Shaping a nanobody against a Microbacterium DUF3263 protein

A histidine at the end of a helix stands out among the largely nonpolar residues of this site on a DUF3263 domain-containing protein from Microbacterium. The binder is a nanobody, a single antibody domain with the loops CDR1, CDR2 and CDR3, and its residues are numbered sequentially rather than by an antibody scheme.

Target sequence, possibly one domain of the protein: MSTVGTGELLDFERAWPRHSGAKEVAIRAHGLTPARYYVLLRRAAVSHEGQAHDAVTAHRIIRLRRS

Starting nanobody: QVQLQESGGGLEQPGGSLRLSCATSGVDGSIVGTGWYRQAPGKQRELVATFRGWSRIEYADFVEGRFTISRDNAKNTVYLQMNGLRPEDTAVYYCHAEVVLRSGGRASEYWGQGTQVTVSS

Backbone model:
């Protein structure tokens, strides 16, 4: 019983920056729906832990919401 | 091409320990599952331990807390620490990976060549 980590979410988003069918397959294979993935990703990006782990990716995610 | 390379097998006494390693290379995509299976002569290949997705770990019942799976994502390497070895643990241990390639639409399975573990007095 574990939860997906902030760093794991940001590392995955860095490796898969564009949404695609293949990205959705990978997200589902990791055990999440795409909708749930993006909710968790945004929480990771705004967190202190997430910004300390990968500020560039975190800030990119934050900017996309505002646009 | 995705390739899996096992190491760390060998001969050990009952009660002893071994650590298996498996390095995965050639992945243009994401490793979405990885772990270890084993097969003794004349028997079916069976799950030992696996990571499923980011956070789930599954162990076969026969492991009984004796083995611990771990990984180093920076090296794309998965490990199996085997303690309290028993003669019935004698088998070929196979590394397994489930990978979603950027070019693919479904996860595909990949297997290593296997490493022999032998437990005898």
């Amino acid at each position: 019983m574990s939860t997906v980590g902030t760093g794991e979410l940001l590392d995955f988003e860095r490796a898969w920056p564009r949404h695609s069918g293949a990205k959705e397959v990978a997200i589902r294979a990791h055990g999440l729906t795409p909708a749930r993935y993006y909710v968790l990703l945004r929480r990771a990006a705004v967190s202190h832990e997430g910004q300390a782990h990968d500020a560039v990716t975190a800030h990119r995610i934050i900017r996309l919401r505002r646009s | 091409q995705v390739q899996l390379q096992e190491s760390g097998g060998g001969l050990e006494q009952p009660g002893g320990s071994l650590r298996l390693s498996c390095a995965t290379s050639g992945v243009d995509g994401s490793i979405v599952g990885t772990g270890w299976y084993r097969q003794a002569p004349g028997k079916q290949r069976e799950l030992v331990a696996t990571f499923r997705g980011w956070s789930r770990i599954e162990y076969a019942d026969f492991v009984e807390g004796r083995f611990t799976i771990s990984r180093d994502n920076a090296k794309n390497t998965v490990y199996l620490q085997m303690n309290g070895l028993r003669p019935e643990d004698t088998a070929v241990y196979y590394c397994h990976a489930e990978v979603v390639l950027r070019s693919g639409g479904r996860a595909s399975e990949y297997w290593g060549q296997g490493t022999q573990v032998t437990v005898s007095s």

Every structure here is computed, and every gain, loss or tie is an estimate rather than a measurement. Each variant is built on and compared with the incumbent, the best design up to that point. All substitutions are in the binder.

At the outset, the binder's CDR1 places S30 against the target's W16, and V32 against the target's A29 and H30. In CDR2, W54 lies among the target's V4, E8, L9, F12, H30, L32 and Y37, with S55 near the target's N-terminus. CDR3 brings V100 to the target's V25 and A26, and R102 to its A15 and W16.

What happens with V32→W + S55→T? The predicted effect is negative, and the starting design stays. The binder's V32 rests against the target's A29 and H30, while S55 hydrogen bonds to the backbone of the target's S2 and contacts T3. The variant cannot be placed reliably. Tryptophan may be too bulky against that helix, but the two substitutions are not separated.

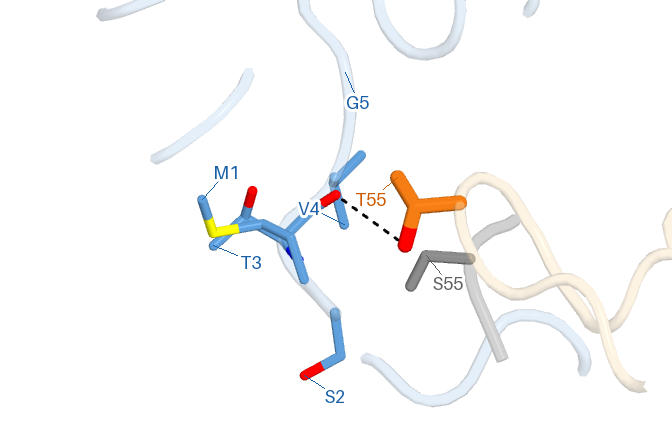
S55→T beside the target's S2, T3 and V4, with the old side chain gray, the new one orange and target residues blue. These views use one predicted model apiece and draw its polar contacts as dashes; the description keeps to bonds found in a majority of the models.

How does S30→T + G105→A fare? It is predicted to be harmless, with no gain, and is not kept. Threonine retains serine's hydroxyl and its contact with the target's W16. In CDR3, alanine only grazes the target's V25, as glycine does. Both positions seem to have room for a methyl group.

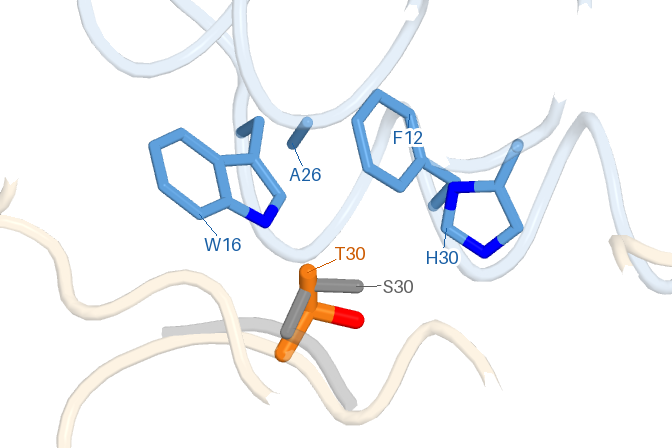
S30→T with the target's F12, W16, A26 and H30.

What does V100→F do? This substitution is predicted to be harmful. Valine sits against the target's V25 and A26, and with phenylalanine no dependable binding arrangement emerges. Both side chains are hydrophobic, so shape is the likelier problem: a ring may not fit where a short, branched side chain meets the helix.

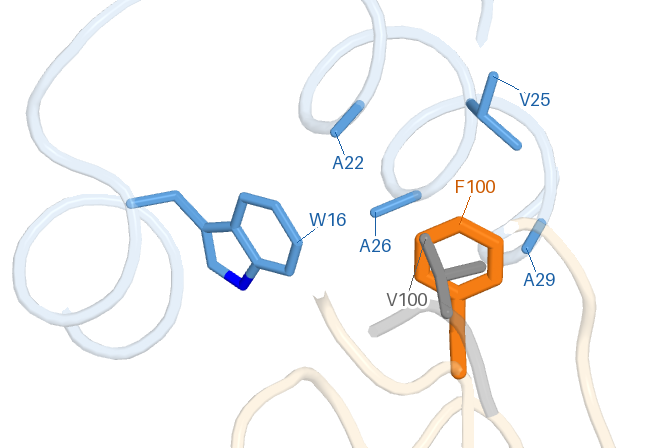
V100→F with the target's W16, A22, V25 and A26.

And L101→Q + R102→S, in the same loop? The predicted effect is negative. The binder's L101 only brushes the target's W16 and A22, whereas R102 lies along W16 and hydrogen bonds to the backbone of A15. The variant's position on the target is uncertain. Serine probably lacks the reach for arginine's job, though the polar glutamine may contribute.

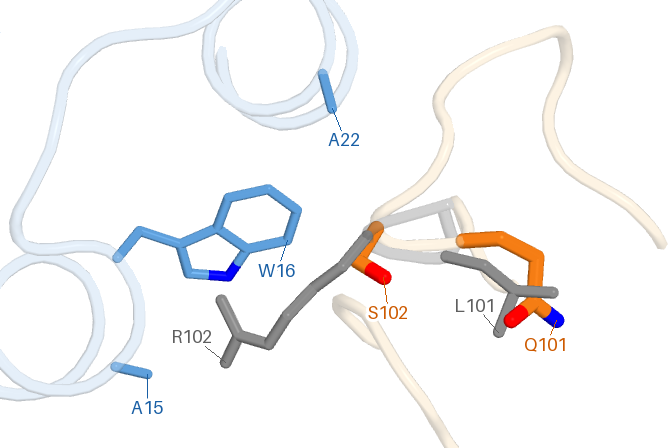
L101→Q + R102→S with the target's A15, W16 and A22.

What comes of G53→H in CDR2? The predicted effect is neutral, so the incumbent stands. Glycine is at the fringe of the target's H30, and histidine extends that faint contact to A29 and G31. The binder's S55 also gains a hydrogen bond to the target's E8. A larger side chain evidently fits, but the additions bring no net benefit.

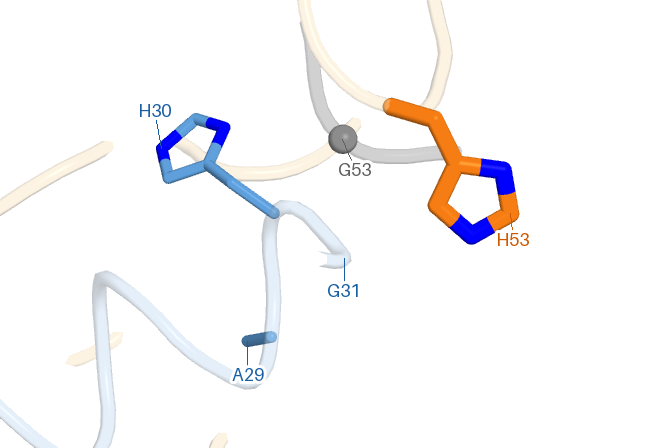
G53→H with the target's A29, H30 and G31.

How does R102→K + S108→F compare? The predicted effect is positive, and this variant becomes the incumbent. Lysine, long and positively charged like arginine, preserves the hydrogen bond to the target's A15 backbone and the contact with W16. Position 108 in CDR3 has no lasting target contact before or after. The binder's S30 now also reaches the target's F12, which may help, but neither substitution can be credited alone.

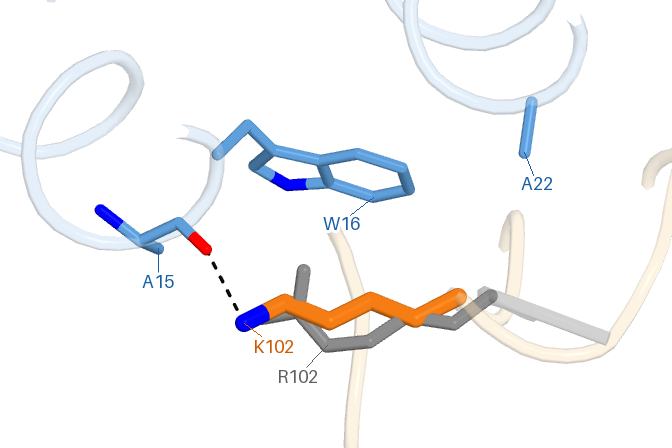
R102→K with the target's A15, W16 and A22.

What follows from G29→Y + R56→L + G104→S, one substitution in each loop? The combination is predicted to be very harmful. The original residues only skim the target's W16, S2 and A22, respectively, yet the variant has no trustworthy placement. Such light contacts do not explain the loss. Glycine permits backbone shapes that other residues resist, so a loop may be distorted.

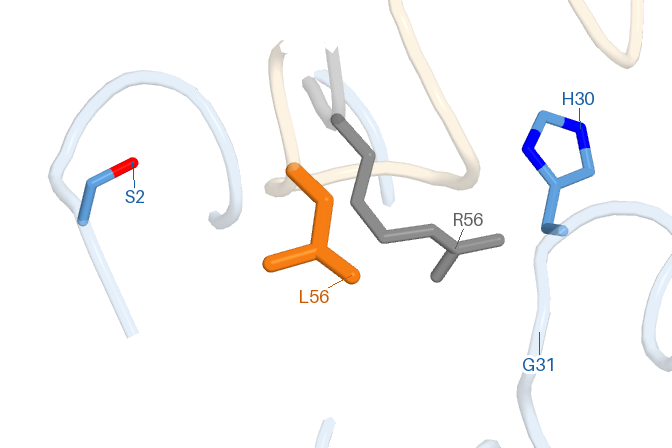
R56→L with the target's S2, H30 and G31.

What about S55→N + R56→K + G104→A? These are predicted to be harmless but no improvement, and are set aside. In this incumbent, S55 hydrogen bonds to the backbone of the target's T3. Asparagine trades that bond for contact with the target's S2, T3 and V4. The binder's K56 and A104 lose the faint contacts with the target's S2 and A22. Neither the serine's bond nor those peripheral contacts appear essential.

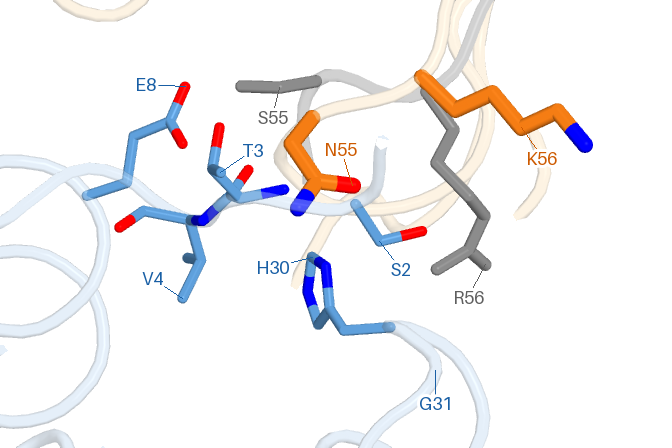
S55→N + R56→K with the target's S2, T3, V4 and E8.

Where does V32→S + G53→M + G104→L lead? The predicted effect is strongly negative. Serine still meets the target's A29 and H30, methionine settles against H30, and leucine has no stable target contact. The binder's I31, R52 and W54 gain hydrogen bonds to the target's A29 or H30. However, the binder's S30 loses the hydrogen bond it makes to H30 in the incumbent, and W54 loses contact with the target's E8. The new bonds apparently do not make up for the disturbance, whichever substitution causes it.

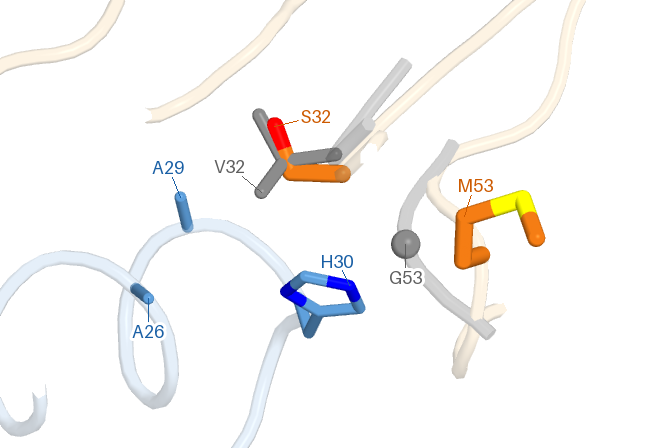
V32→S + G53→M with the target's A26, A29 and H30.

What is the result of W54→H alone? It is predicted to be very harmful. Tryptophan's broad double ring spans a largely hydrophobic patch that includes the target's V4, L9, F12, L32 and Y37. With histidine, no convincing complex forms in the prediction. The smaller, more polar ring probably covers this patch poorly.

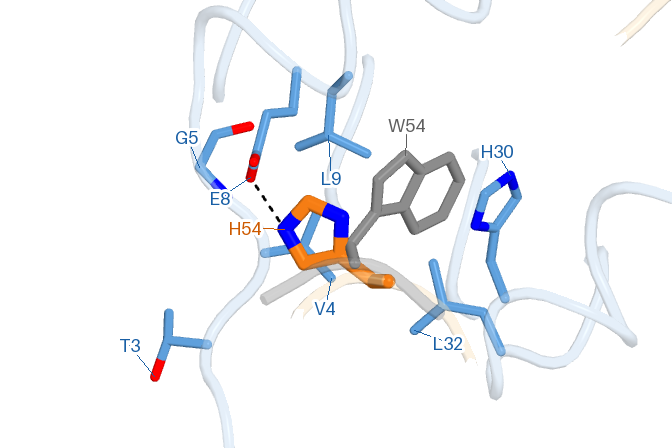
W54→H with the target's V4, E8, L9, H30 and L32.

How does S30→V turn out? Its predicted effect is sharply negative. Serine lies against the target's F12 and W16 and hydrogen bonds to H30, while the valine variant has no well-defined binding position. Valine is nearly the shape of threonine, which is tolerated in the starting design, so the missing hydroxyl is a likelier cause than the extra bulk.

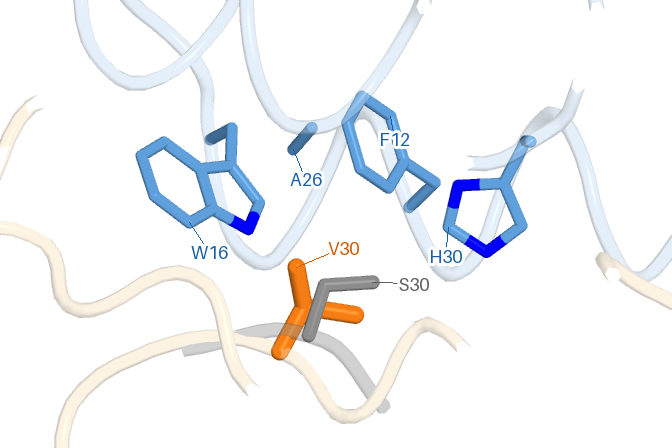
S30→V with the target's F12, W16, A26 and H30.

What does V32→L + S55→I bring? A large negative effect is predicted, and the variant cannot be positioned with confidence. Leucine lengthens the side chain facing the target's A29 and H30, and isoleucine removes the hydroxyl that bonds to the target's T3 backbone. Crowding at 32 or a wholly nonpolar residue at 55 could each be responsible.

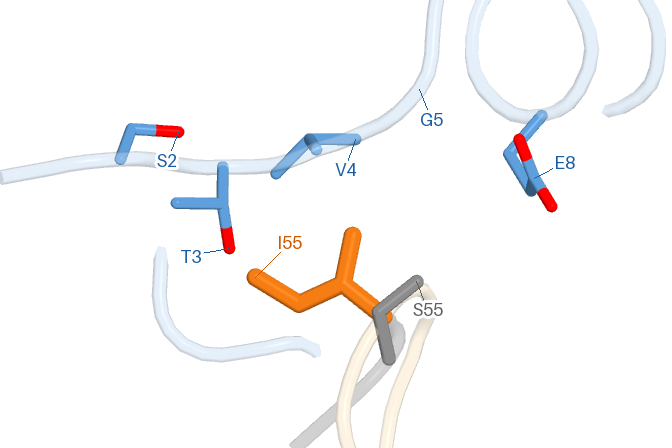
S55→I with the target's S2, T3, V4 and E8.

What happens with W54→N + G104→N? The pair is predicted to be severely harmful, leaving the binding arrangement unresolved. The binder's G104 is only marginally in contact with the target's A22, whereas a small polar amide at 54 can hardly replace a ring lying among the target's L9, F12 and L32. Given the histidine result, position 54 is the main suspect, though it is not isolated here.

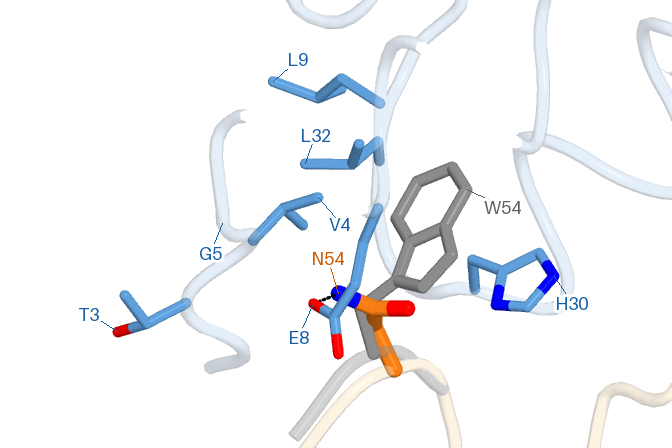
W54→N with the target's V4, E8, L9, H30 and L32.

How about W54→F + S55→T? The predicted effect is negative, though milder than for the other variants at 54. Phenylalanine contacts the same target residues as tryptophan, and threonine keeps the bond to the target's T3 backbone while resting against T3 and V4. The binder's V100 gains contact with the target's W16, but S30 loses its bond to the target's H30. A nonpolar ring seems to preserve the arrangement without quite matching tryptophan, although threonine may share in the loss.

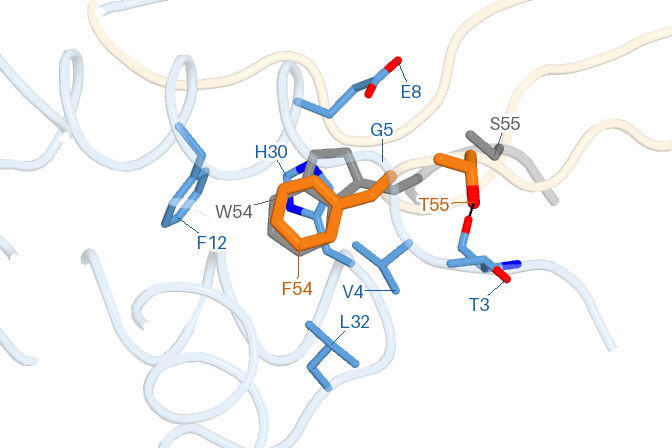
W54→F + S55→T with the target's T3, V4, E8, F12 and H30.

What does S30→P do? Proline here is predicted to be very harmful, and no reliable complex results. Like valine, it has no hydroxyl to offer the target's H30. It also constrains the backbone, which may prevent CDR1 from settling against the target's F12 and W16.

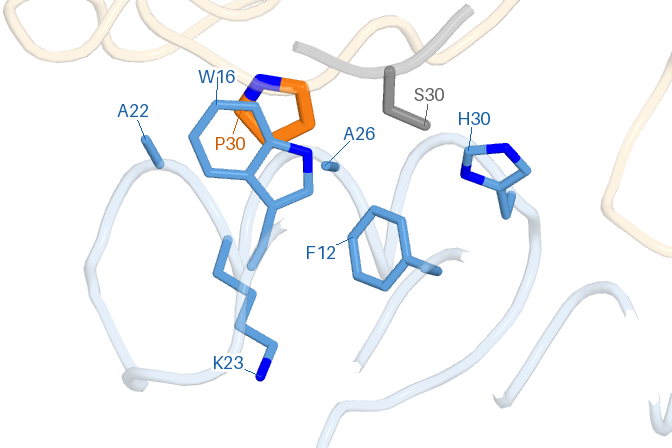
S30→P with the target's F12, W16, A26 and H30.

And I31→T, one position along? It is predicted to be harmless, and the incumbent is unchanged. Either residue makes only glancing contact with the target's H30. Unlike position 30, this one seems to contribute little through its side chain.

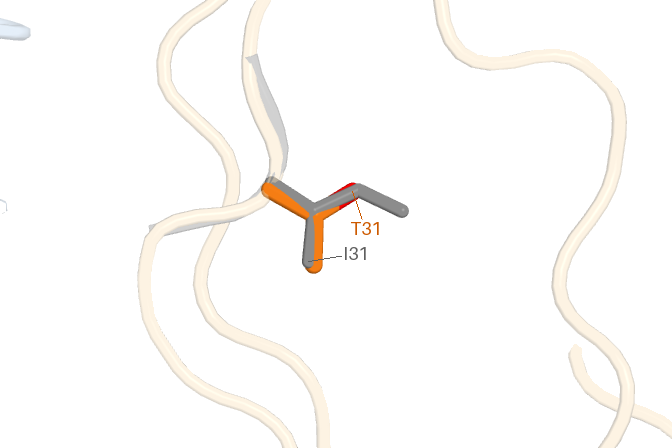
I31→T, with no target residue close enough to be drawn.

What comes of S55→T + L101→P + G105→P? The set is predicted to be helpful and becomes the incumbent. Threonine gives up the bond to the target's T3 and lightly meets V4, H30 and G31. The binder's P101 grazes the target's W16 and A22 as leucine does, and P105 extends a light contact from the target's V25 to G21 and A22. The binder's V32 gains contact with the target's A26, and W54 forms a backbone-to-backbone hydrogen bond with the target's H30. The prolines may hold CDR3 in a suitable shape, but no substitution is isolated, and S55→T also appears in two losing variants.

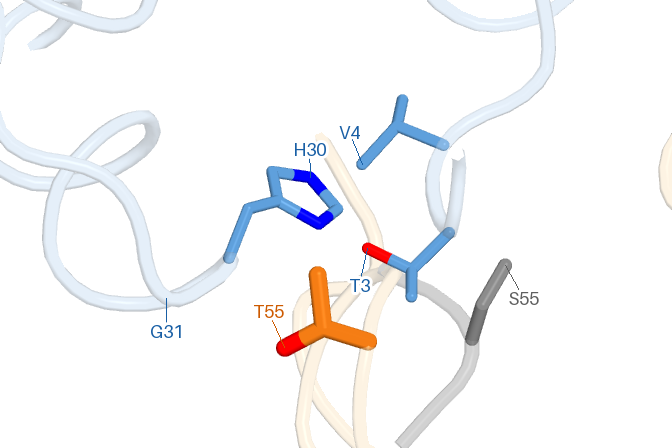
S55→T with the target's T3, V4, H30 and G31, the old binder laid onto the new pose.

How does I31→S + T55→S + P105→A fare? The predicted effect is strongly negative. The binder's S31 stays at the edge of the target's H30, S55 rests against the target's V4, and A105 retains only a faint contact with the target's V25. Elsewhere, the binder's V32 loses the target's A26, and V100 loses V25. Undoing part of the previous set may loosen the fit along this helix, though position 31 could also matter.

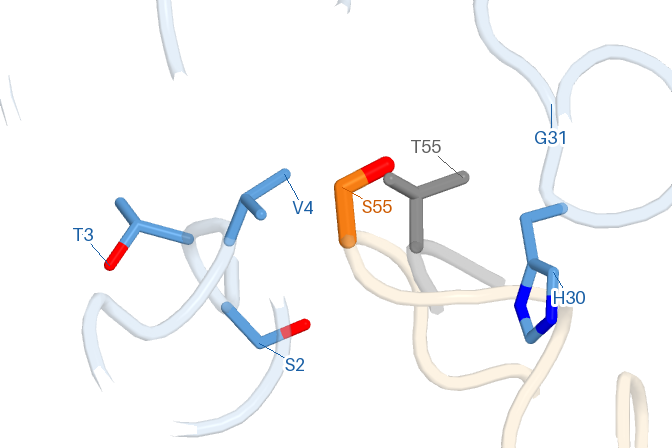
T55→S with the target's S2, T3, V4, H30 and G31.

What is the effect of V99→I in CDR3? It is predicted to be helpful, and the substitution is kept. Neither valine nor isoleucine has a persistent target contact, so contacts do not explain the gain. The extra carbon might improve packing within the nanobody, beside V100.

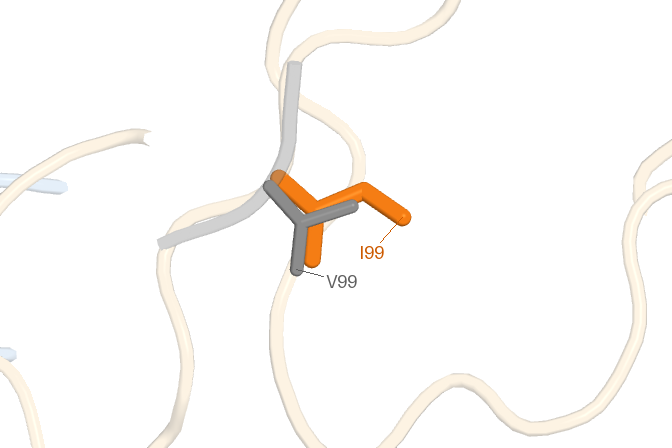
V99→I, with no target residue close enough to be drawn.

This last variant is the best overall, with a large predicted advantage over the start and a confidently modelled interface. It carries S55→T + V99→I + L101→P + R102→K + G105→P + S108→F.

Final nanobody: QVQLQESGGGLEQPGGSLRLSCATSGVDGSIVGTGWYRQAPGKQRELVATFRGWTRIEYADFVEGRFTISRDNAKNTVYLQMNGLRPEDTAVYYCHAEIVPKSGPRAFEYWGQGTQVTVSS

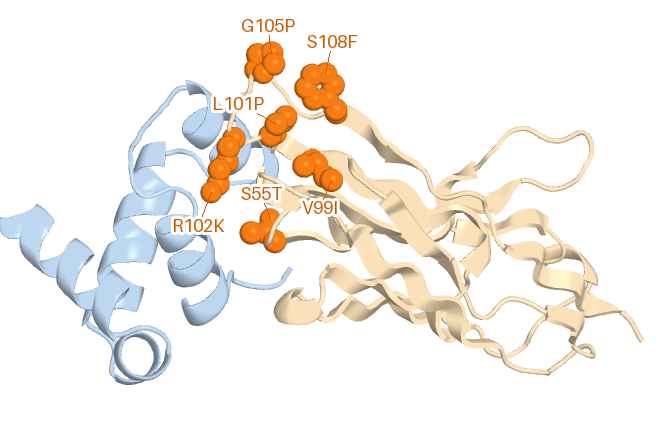
The final complex, with the target pale blue, the binder pale orange and the side chains that differ from the start as orange spheres.

For this target, the predictions favor tryptophan at binder position 54, covering the patch around the target's V4, L9, F12, L32 and Y37 and hydrogen bonding to H30. They favor a small hydroxyl-bearing residue at binder position 30, beside the target's F12, W16 and H30. Compact valines at 32 and 100 suit the target helix from V25 to H30, and a long basic side chain at 102, lysine in the best design, reaches the target's W16 and A15 backbone.

In the final model, the binder's T55 bonds backbone to backbone with the target's S2. The framework residues R71 and N73 make a salt bridge and a hydrogen bond, respectively, with the target's E8, though no variant tests them. Away from the main contacts, the predictions favor isoleucine at 99 and, as part of a set with T55, prolines at 101 and 105.

The clearest things to avoid are smaller polar residues at binder position 54, loss of the hydroxyl at 30 and an aromatic ring at 100. Replacing V32, shortening 102 or going beyond alanine at 104 also looks unfavorable, but that evidence comes only from combined substitutions.